# Designing a minibinder for a TCA17-like protein

The target is a TCA17-like protein from Saccharomycetaceae.

Target sequence: MSLVPCFVSLIDELDKPILIYVPNETENELNDVLKYNVLSNISLDYFESPLITWTSLDTKPLLKSIFQLEGVSVFGMLIKQTGLKIVIGFAQNTLNGGDDELKEIDQIFESVRKIYVRVKCNPLIANGDEISTVESLERKFDELFTSTEVEL

Starting minibinder: MSKASKFLMEIWNIKGEVAEKYNVKIRFFHSKEGGTIILEIGIKSNGKPLPDEEYEKVAKELFERFKEKIKKFDIDIELKAERR

The two are predicted to dock like this:
């Protein structure tokens, strides 16, 4: 996978954050981490907008480009069945405008959604304990986004 | 989880508590002036901005709680009212 997000946010049906994940957070400046969290919060207004269609006629979630701000392109997906909101930002300098870019982004959303479902439905996770859920999500996102770029 | 991430999770939870208490919607906006992050705070009821007096009541509680967290976590961020 060649495209790496600058943040991945999971937000529940009550607009409470489940996780705001920043790949390689220890390498990011405080300002960038704060910016990504604010961008995730801004996205909430777009999920409420009547002008945006979040599902197809057959109820399939649609990937939407929501806005671009401060060098970050922000995309969103609403899982209407559960109210889960997925918000993923990409640094604009990592987007090359190629024809397959949206397909790559869609595959990232699919991977994030799959990870979330697997963690939430995994009986080995302590009975839905929020701390264990967050820790499991962070580990799986680390495996997906951060551990494969340096081959030693 | 980083100090900044813990701070922002607490800020988001306080937003939810205050929004529930006053039956309003609270939204964050981001800007940056001279290297300082500015967190701008909009408060609406029924899709409309609050009248100034109601806004000030809600914002006073919200900003006091946010400032406590800014100090606790030593975060370099400034709070600003949006659309009074």
């Amino acid at each position: 996978m060649s495209l790496v997000p600058c943040f991945v946010s999971l937000i529940d049906e009550l607009d409470k954050p489940i996780l705001i994940y920043v790949p390689n957070e220890t390498e990011n400046e405080l300002n960038d981490v704060l910016k990504y969290n604010v961008l995730s919060n801004i996205s909430l207004d777009y999920f409420e907008s009547p002008l945006i269609t979040w599902t197809s006629l057959d109820t399939k979630p649609l990937l939407k480009s929501i806005f671009q701000l401060e060098g970050v392109s922000v995309f969103g997906m609403l899982i209407k069945q559960t109210g889960l909101k997925i918000v993923i930002g990409f640094a604009q300098n990592t987007l090359n405008g190629g024809d397959d870019e949206l397909k790559e982004i869609d595959q990232i959303f699919e991977s994030v959604r799959k990870i979330y479902v697997r963690v939430k439905c995994n009986p080995l996770i302590a009975n839905g304990d929020e701390i264990s859920t967050v820790e499991s999500l962070e580990r799986k996102f680390d495996e997906l986004f951060t551990s494969t770029e340096v081959e030693l | 989880m980083s100090k900044a991430s813990k701070f922002l999770m607490e800020i988001w939870n306080i937003k939810g508590e205050v929004a529930e208490k006053y039956n309003v919607k609270i939204r964050f906006f981001h800007s940056k002036e001279g290297g300082t992050i500015i967190l701008e705070i909009g408060i609406k009821s029924n899709g409309k901005p609050l009248p100034d007096e109601e806004y000030e009541k809600v914002a006073k509680e919200l900003f006091e709680r946010f400032k406590e967290k800014i100090k606790k976590f030593d975060i370099d961020i400034e709070l600003k009212a949006e659309r009074r």

Every structure and every effect on binding described here comes from computer prediction rather than measurement.

## The binder's N-terminus and strands

Trial 1 mutates the binder's Ser2 to Trp, Phe29 to Leu and Leu39 to Arg. Ser2 hydrogen-bonds to target Glu25, Phe29 grazes target Val38, Ile42 and Asp45, and Leu39 grazes that same valine. Modeling places the variant below the incumbent, the best design so far, which here is the starting one. No reliable bound arrangement emerges. Losing the serine's hydrogen bond or putting a charge beside a valine could each be costly.

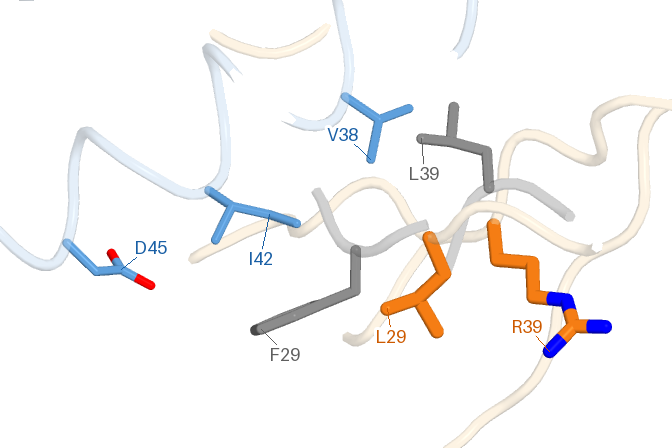
Leu39 to Arg and Phe29 to Leu near target Val38, Ile42 and Asp45, with old side chains gray, new ones orange and target residues blue. These views use one predicted model apiece and draw its polar contacts as dashes; the description keeps to bonds found in a majority of the models.

Trial 2 changes Met1 to Phe and Phe7 to Leu. Met1 brushes target Glu138, while Phe7, in the binder's first helix, rests on target Leu34. When the pair is modeled, the complex is destabilized and its geometry becomes uncertain. A smaller residue 7 may cover the target's leucine less well, but neither mutation is tested alone.

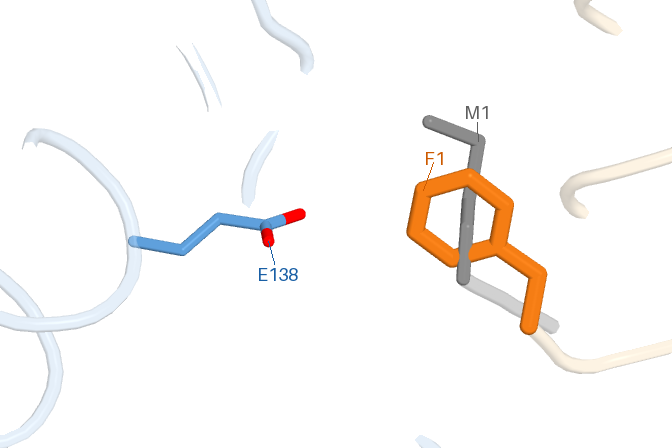
Met1 to Phe beside target Glu138.

Trial 3 changes Lys44 to Arg on the binder's second strand, where the lysine makes no lasting target contact. The variant is predicted to bind about as well as the incumbent and is not kept. Arg44 does form a salt bridge with target Asp45. Perhaps this adds little because binder Arg27 already pairs with that carboxylate.

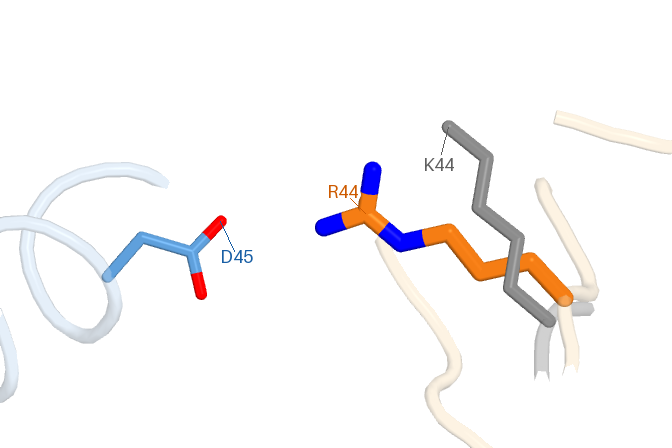
Lys44 to Arg near target Asp45, with the old binder laid onto the new pose.

Trial 4 combines Phe29 to Ile, His30 to Ile and Asp76 to Met. His30 lies against target Lys35, Val38 and Glu70, whereas Phe29 has only its glancing contacts and Asp76 skims target Leu30. Predicted affinity is sharply reduced, and the binder cannot be placed with confidence. Isoleucine may suit the charged surroundings of position 30 poorly, though the other mutations could contribute.

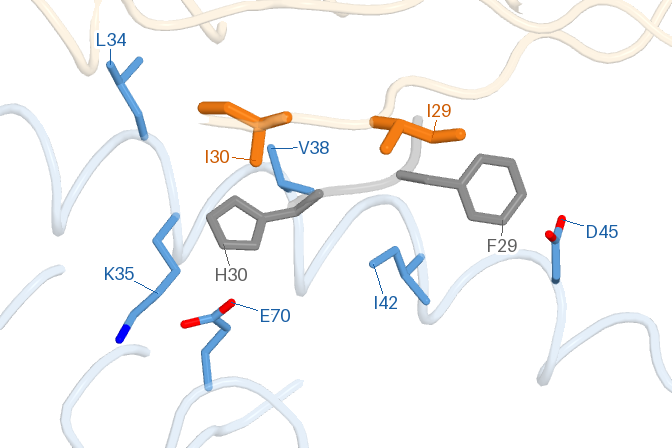
His30 to Ile and Phe29 to Ile amid target Lys35, Val38, Asp45 and Glu70.

## The first helix and its neighbors

In trial 5, consider Ser2 to Arg, Trp12 to Ala and Arg27 to Gln. Ser2 bonds to target Glu25, and Arg27 pairs with target Asp45 and Glu48. Trp12 nestles among target Ile11, Pro17, Ile20, Ser40, Asn41 and Leu44 and hydrogen-bonds to the backbone of target Asp15. Expected affinity is greatly lowered, with no dependable model of the complex. Alanine cannot fill an indole's space and glutamine cannot form salt bridges, so several losses probably compound.

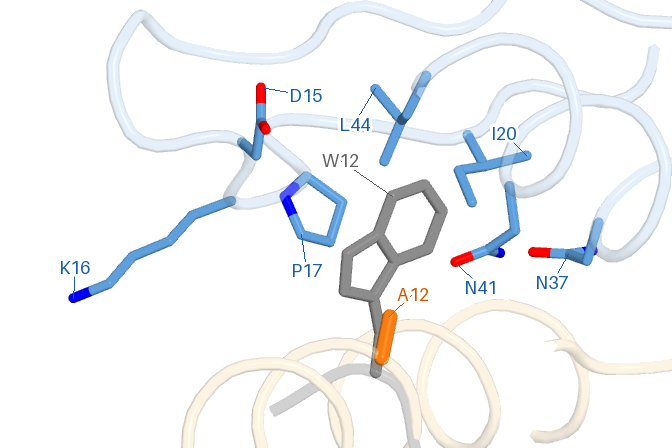
Trp12 to Ala among target Asp15, Pro17, Ile20, Asn41 and Leu44.

Trial 6 changes only Met1 to Pro, at the chain tip that brushes target Glu138. This mutation is predicted to weaken affinity, and the binder's placement becomes unclear. So faint an original contact does not explain the result.

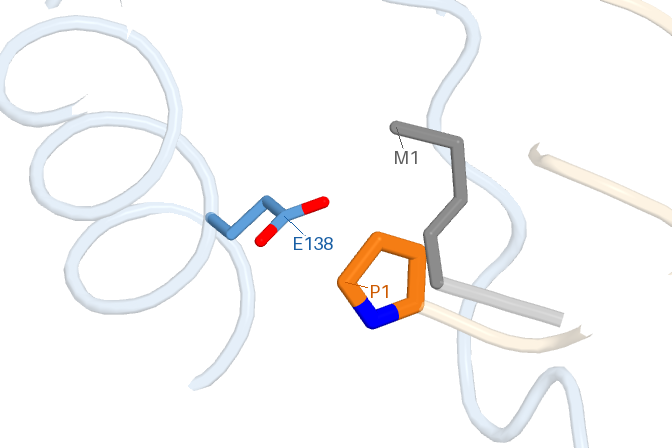
Met1 to Pro beside target Glu138.

Trial 7 changes Ile37 to Arg, at a second-strand position that leans on target Asn31. Modeling ranks it below the incumbent and yields no trustworthy bound structure. A long cation plausibly fits badly near target Leu30, Leu34 and the positive Lys35.

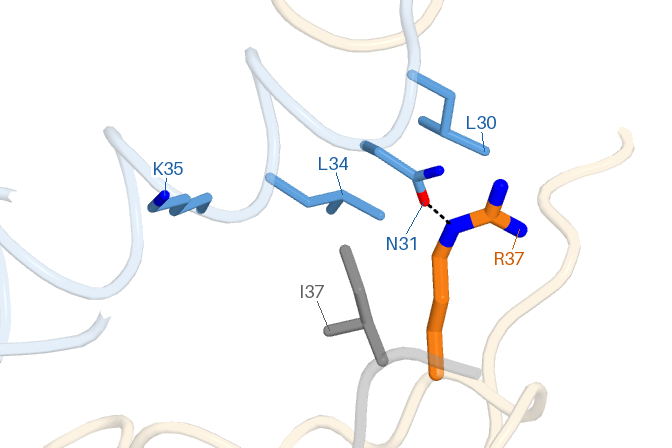
Ile37 to Arg near target Leu30, Asn31, Leu34 and Lys35.

Trial 8 joins Met1 to Pro, Ala4 to Leu and Lys44 to Arg. Ala4 sits against target Val33, Met1 skims target Glu138, and Lys44 has no stable partner. The modeled complex is stabilized, and all three mutations enter the new incumbent.

Leu4 reaches target Leu30 as well as Val33, Arg44 pairs with target Asp45, and Pro1 remains peripheral. Binder Trp12 gains a hydrogen bond to target Asn37, while binder Ser2 and Leu8 lose packing against target Glu25 and Leu34, respectively. Since neither Pro1 nor Arg44 helps alone, extra nonpolar burial by Leu4 is a plausible explanation, but the mutations may also act together.

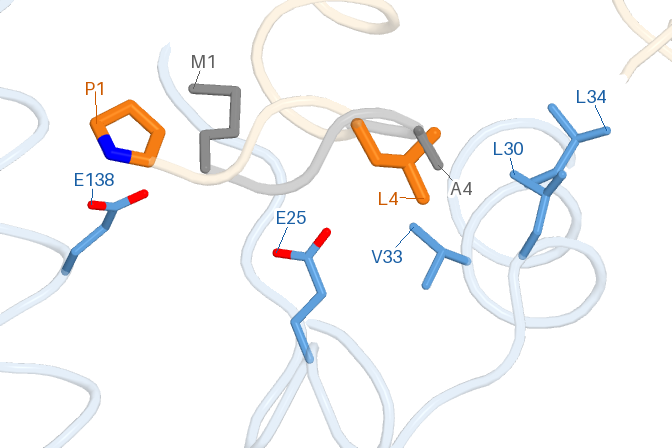
Ala4 to Leu and Met1 to Pro, with target Leu30, Val33 and Glu138.

## The first strand against the target helix

Trial 9 makes Arg27 to His, Phe29 to Ile and Ile38 to Arg. Arg27 packs and forms a salt bridge with target Asp45, while Phe29 and Ile38 only graze target Val38 and Leu34, respectively. The variant is predicted to be less able to bind.

His27 and Arg38 find no consistent partners, and Ile29 stays marginal. The hydrogen bonds from the binder's Phe28 backbone to target Asn41 and from its Trp12 to target Asn37 vanish. New contacts elsewhere, including binder Lys15 bonding to target Asn41, apparently cannot offset these losses and the missing salt bridge.

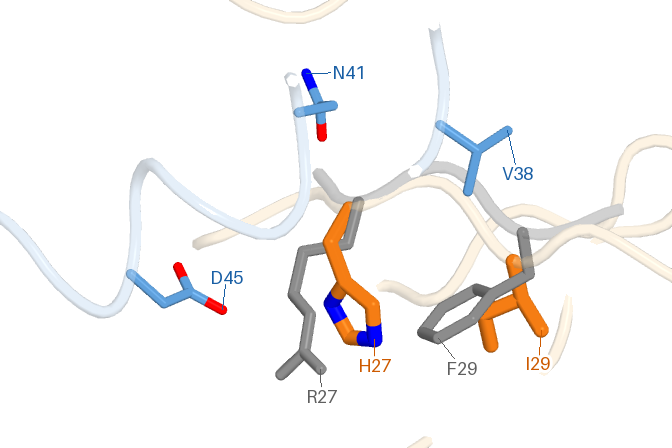
Arg27 to His and Phe29 to Ile, with target Val38, Asn41 and Asp45.

Trial 10 changes Phe28 to Trp. The phenylalanine packs against target Val38 and Asn41, and its backbone hydrogen-bonds to the latter. Computed affinity is reduced. Trp28 keeps the packing, but the backbone bond disappears, as does binder Arg44's salt bridge to target Asp45. The larger ring may nudge the strand out of position.

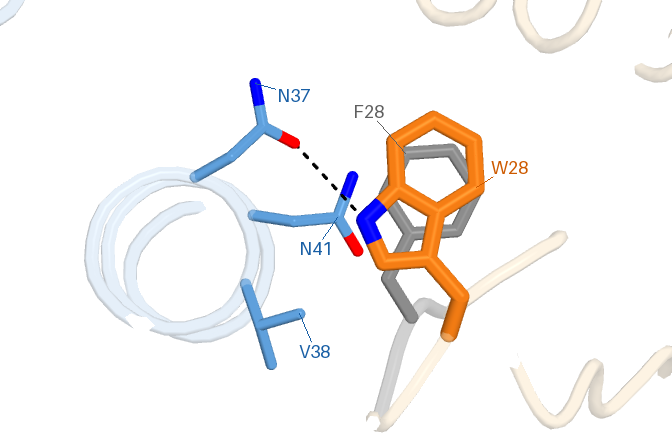
Phe28 to Trp against target Asn37, Val38 and Asn41.

In trial 11, consider His30 to Lys, where the histidine now rests on target Leu34 and Lys35. Relative to the incumbent, predicted affinity is raised, and the mutation is carried forward. Lys30 preserves both contacts and adds a hydrogen bond to target Asn31 and a salt bridge with target Glu70. Lysine seems to suit this mixed surface because its hydrocarbon stem can pack while its charged tip reaches polar partners.

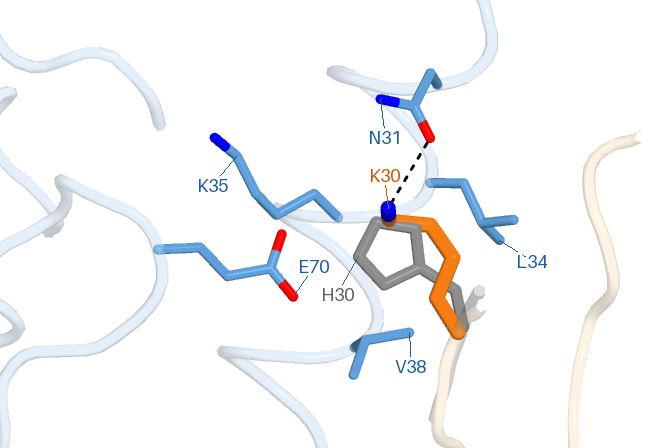
His30 to Lys among target Asn31, Leu34, Lys35 and Glu70.

Trial 12 changes Ile26 to Leu, at a position that hardly reaches target Asn41. The mutation is expected to weaken affinity. Leu26 makes the same faint contact, so the interface offers no explanation. Isoleucine's greater preference for β-strands might matter.

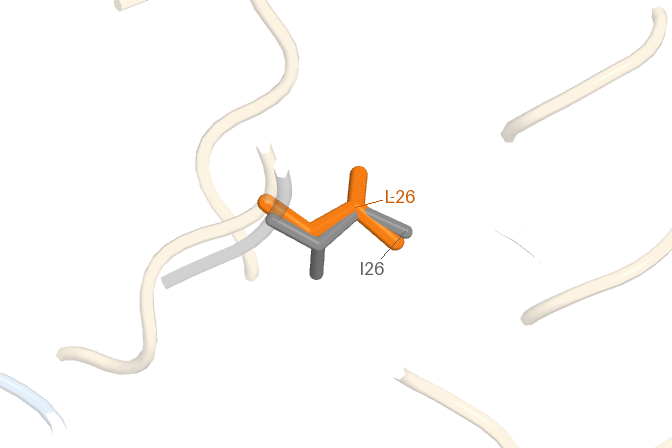
Ile26 to Leu, with no target residue close enough to draw.

Trial 13 changes Lys30 to Tyr, replacing the side chain that packs on target Leu34 and Lys35 and bonds to target Asn31 and Glu70. Modeling places the variant far below the incumbent.

Tyr30 lies against target Lys35 and Val38 and hydrogen-bonds to target Glu70, but the salt bridge and the bond to target Asn31 are gone. Packing also shifts elsewhere: binder Leu8 and Ile37 meet target Leu34, while binder Arg27 and Ile75 leave target Asn41 and Leu30. A rigid, neutral ring seems a poor substitute for a flexible cation here.

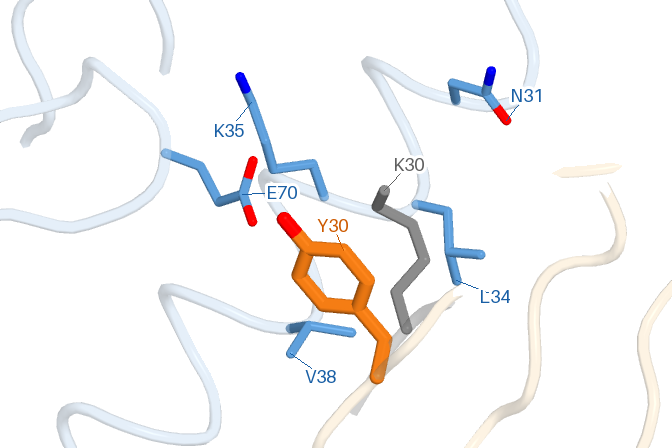
Lys30 to Tyr among target Asn31, Lys35, Val38 and Glu70.

## The aromatic side chains and their surroundings

Trial 14 makes Trp12 to Gln, Phe28 to Tyr and Ile77 to Ser. Trp12 occupies the site around target Ile11, Pro17 and Ile20, Phe28 covers target Val38 and Asn41, and Ile77 touches target Leu30. The modeled complex is severely destabilized and has no well-defined arrangement. Every mutation makes a packing residue more polar, which probably undermines burial, but their shares cannot be separated.

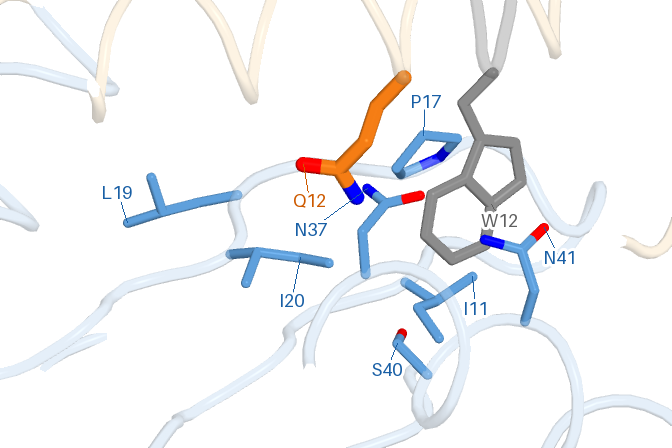
Trp12 to Gln among target Ile11, Pro17, Ile20, Ser40 and Asn41.

Trial 15 pairs Phe28 to Met with Arg44 to His. Phe28 engages target Val38 and Asn41, and Arg44 pairs with target Asp45. The variant is predicted to be much less able to bind. Met28 retains its packing and backbone bond at target Asn41 but misses the valine. His44 makes no lasting contact, and binder Arg27 no longer packs on target Asn41. Thinner packing and the lost salt bridge may both contribute.

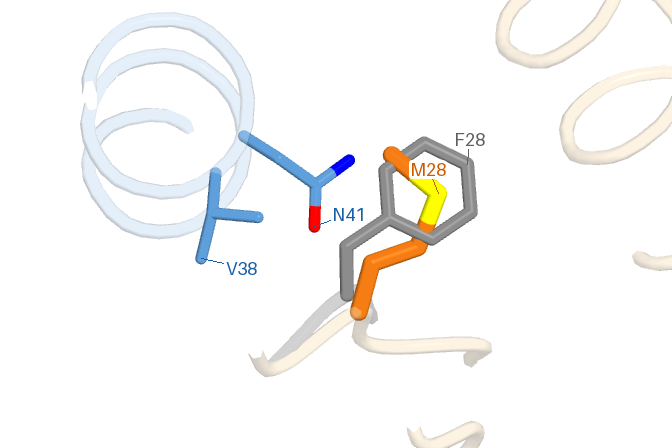
Phe28 to Met beside target Val38 and Asn41.

Trial 16 changes Leu8 to Phe and Ile37 to Leu. Leu8 touches target Asn37, and Ile37 rests on target Leu30 and Asn31. Predicted affinity is greatly improved, and both mutations join the incumbent. Phe8 spreads across target Val33, Leu34 and Asn37, while Leu37 keeps the isoleucine's partners. Broader coverage of this nonpolar patch is the likelier cause, although a better fit by Leu37 cannot be excluded.

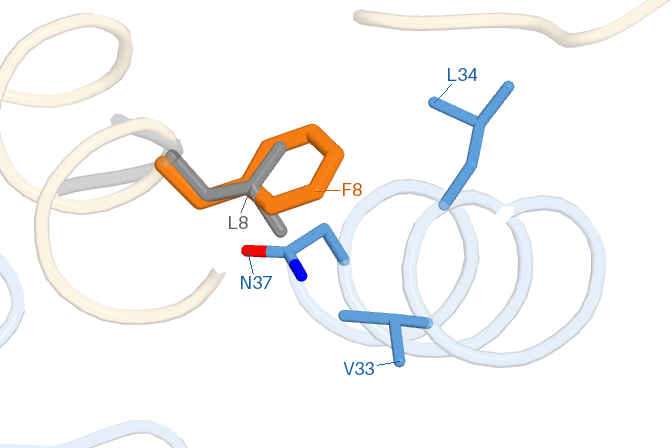
Leu8 to Phe against target Val33, Leu34 and Asn37.

In trial 17, consider Phe8 to Tyr and Phe29 to Tyr. Phe8 covers target Val33, Leu34 and Asn37, and Phe29 grazes target Val38. Expected affinity is lowered steeply. Both tyrosines keep those contacts, while binder Phe28 loses target Val38 and binder Trp12 gains target Leu44. These small shifts hardly explain so large a drop. Burying a hydroxyl without a partner is one possible cost.

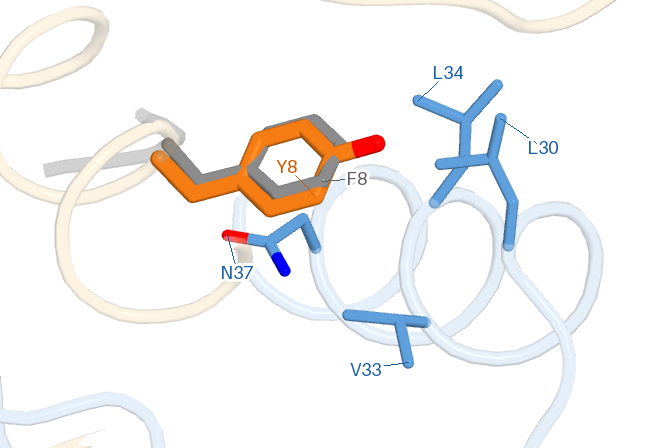
Phe8 to Tyr near target Leu30, Val33, Leu34 and Asn37.

Trial 18 makes Phe8 to Leu, Phe28 to Leu and Leu39 to Gln. Phe8 spans target Val33, Leu34 and Asn37, Phe28 engages target Val38 and Asn41, and Leu39 now packs on target Leu34. The combination is predicted to weaken affinity greatly.

Leu8 no longer reaches target Val33, Leu28 loses target Val38 and the backbone bond, and Gln39 merely skims that valine. Binder Lys30 also lets go of target Asn31 and Leu34, and binder Arg27 of target Asn41, though Trp12 gains target Leu44. Smaller or more polar side chains probably loosen the fit along the target helix.

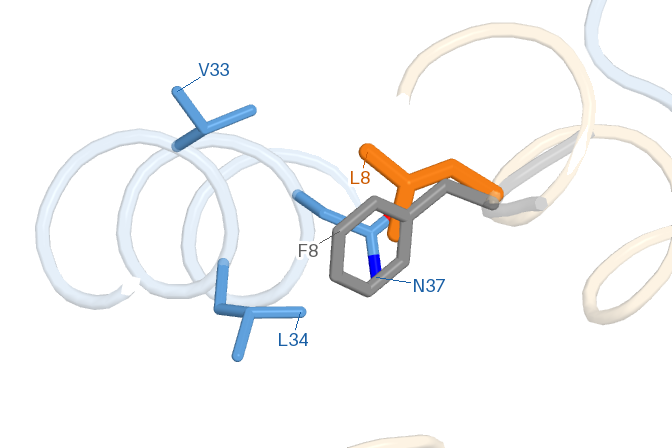
Phe8 to Leu against target Val33, Leu34 and Asn37.

## The whole interface

The best design is that of trial 16, which is modeled with confidence and predicted to bind far better than the start. It carries Met1 to Pro, Ala4 to Leu, Leu8 to Phe, His30 to Lys, Ile37 to Leu and Lys44 to Arg.

Final minibinder: PSKLSKFFMEIWNIKGEVAEKYNVKIRFFKSKEGGTLILEIGIRSNGKPLPDEEYEKVAKELFERFKEKIKKFDIDIELKAERR

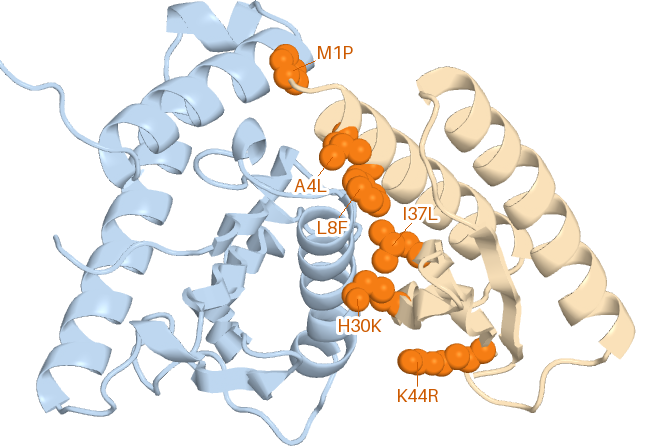
The final complex, with the target pale blue, the binder pale orange and side chains that differ from the start as orange spheres.

The predictions favor generous nonpolar coverage of target Leu30, Val33 and Leu34, supplied by the binder's Leu4 and Phe8 with support from its Leu37, Leu39, Ile75 and Ile77. They favor keeping binder Trp12 against target Ile11, Pro17 and Ile20, although it is only ever replaced alongside other mutations. At binder position 28 they prefer phenylalanine, which covers target Val38 while its backbone bonds to target Asn41.

Around this core, the models favor positive side chains facing the target's acids: binder Lys30 for target Glu70, and binder Lys25 and Arg27 for the target's Asp45 and Glu48 patch. Binder Arg44 also reaches that patch but shows no benefit alone.

The predictions argue against arginine at binder position 37, tyrosine at 30, tryptophan at 28 and leucine at 26. On the weaker evidence of combined mutations, they also discourage removing the charge at 27 or making the binder's packing residues smaller or more polar.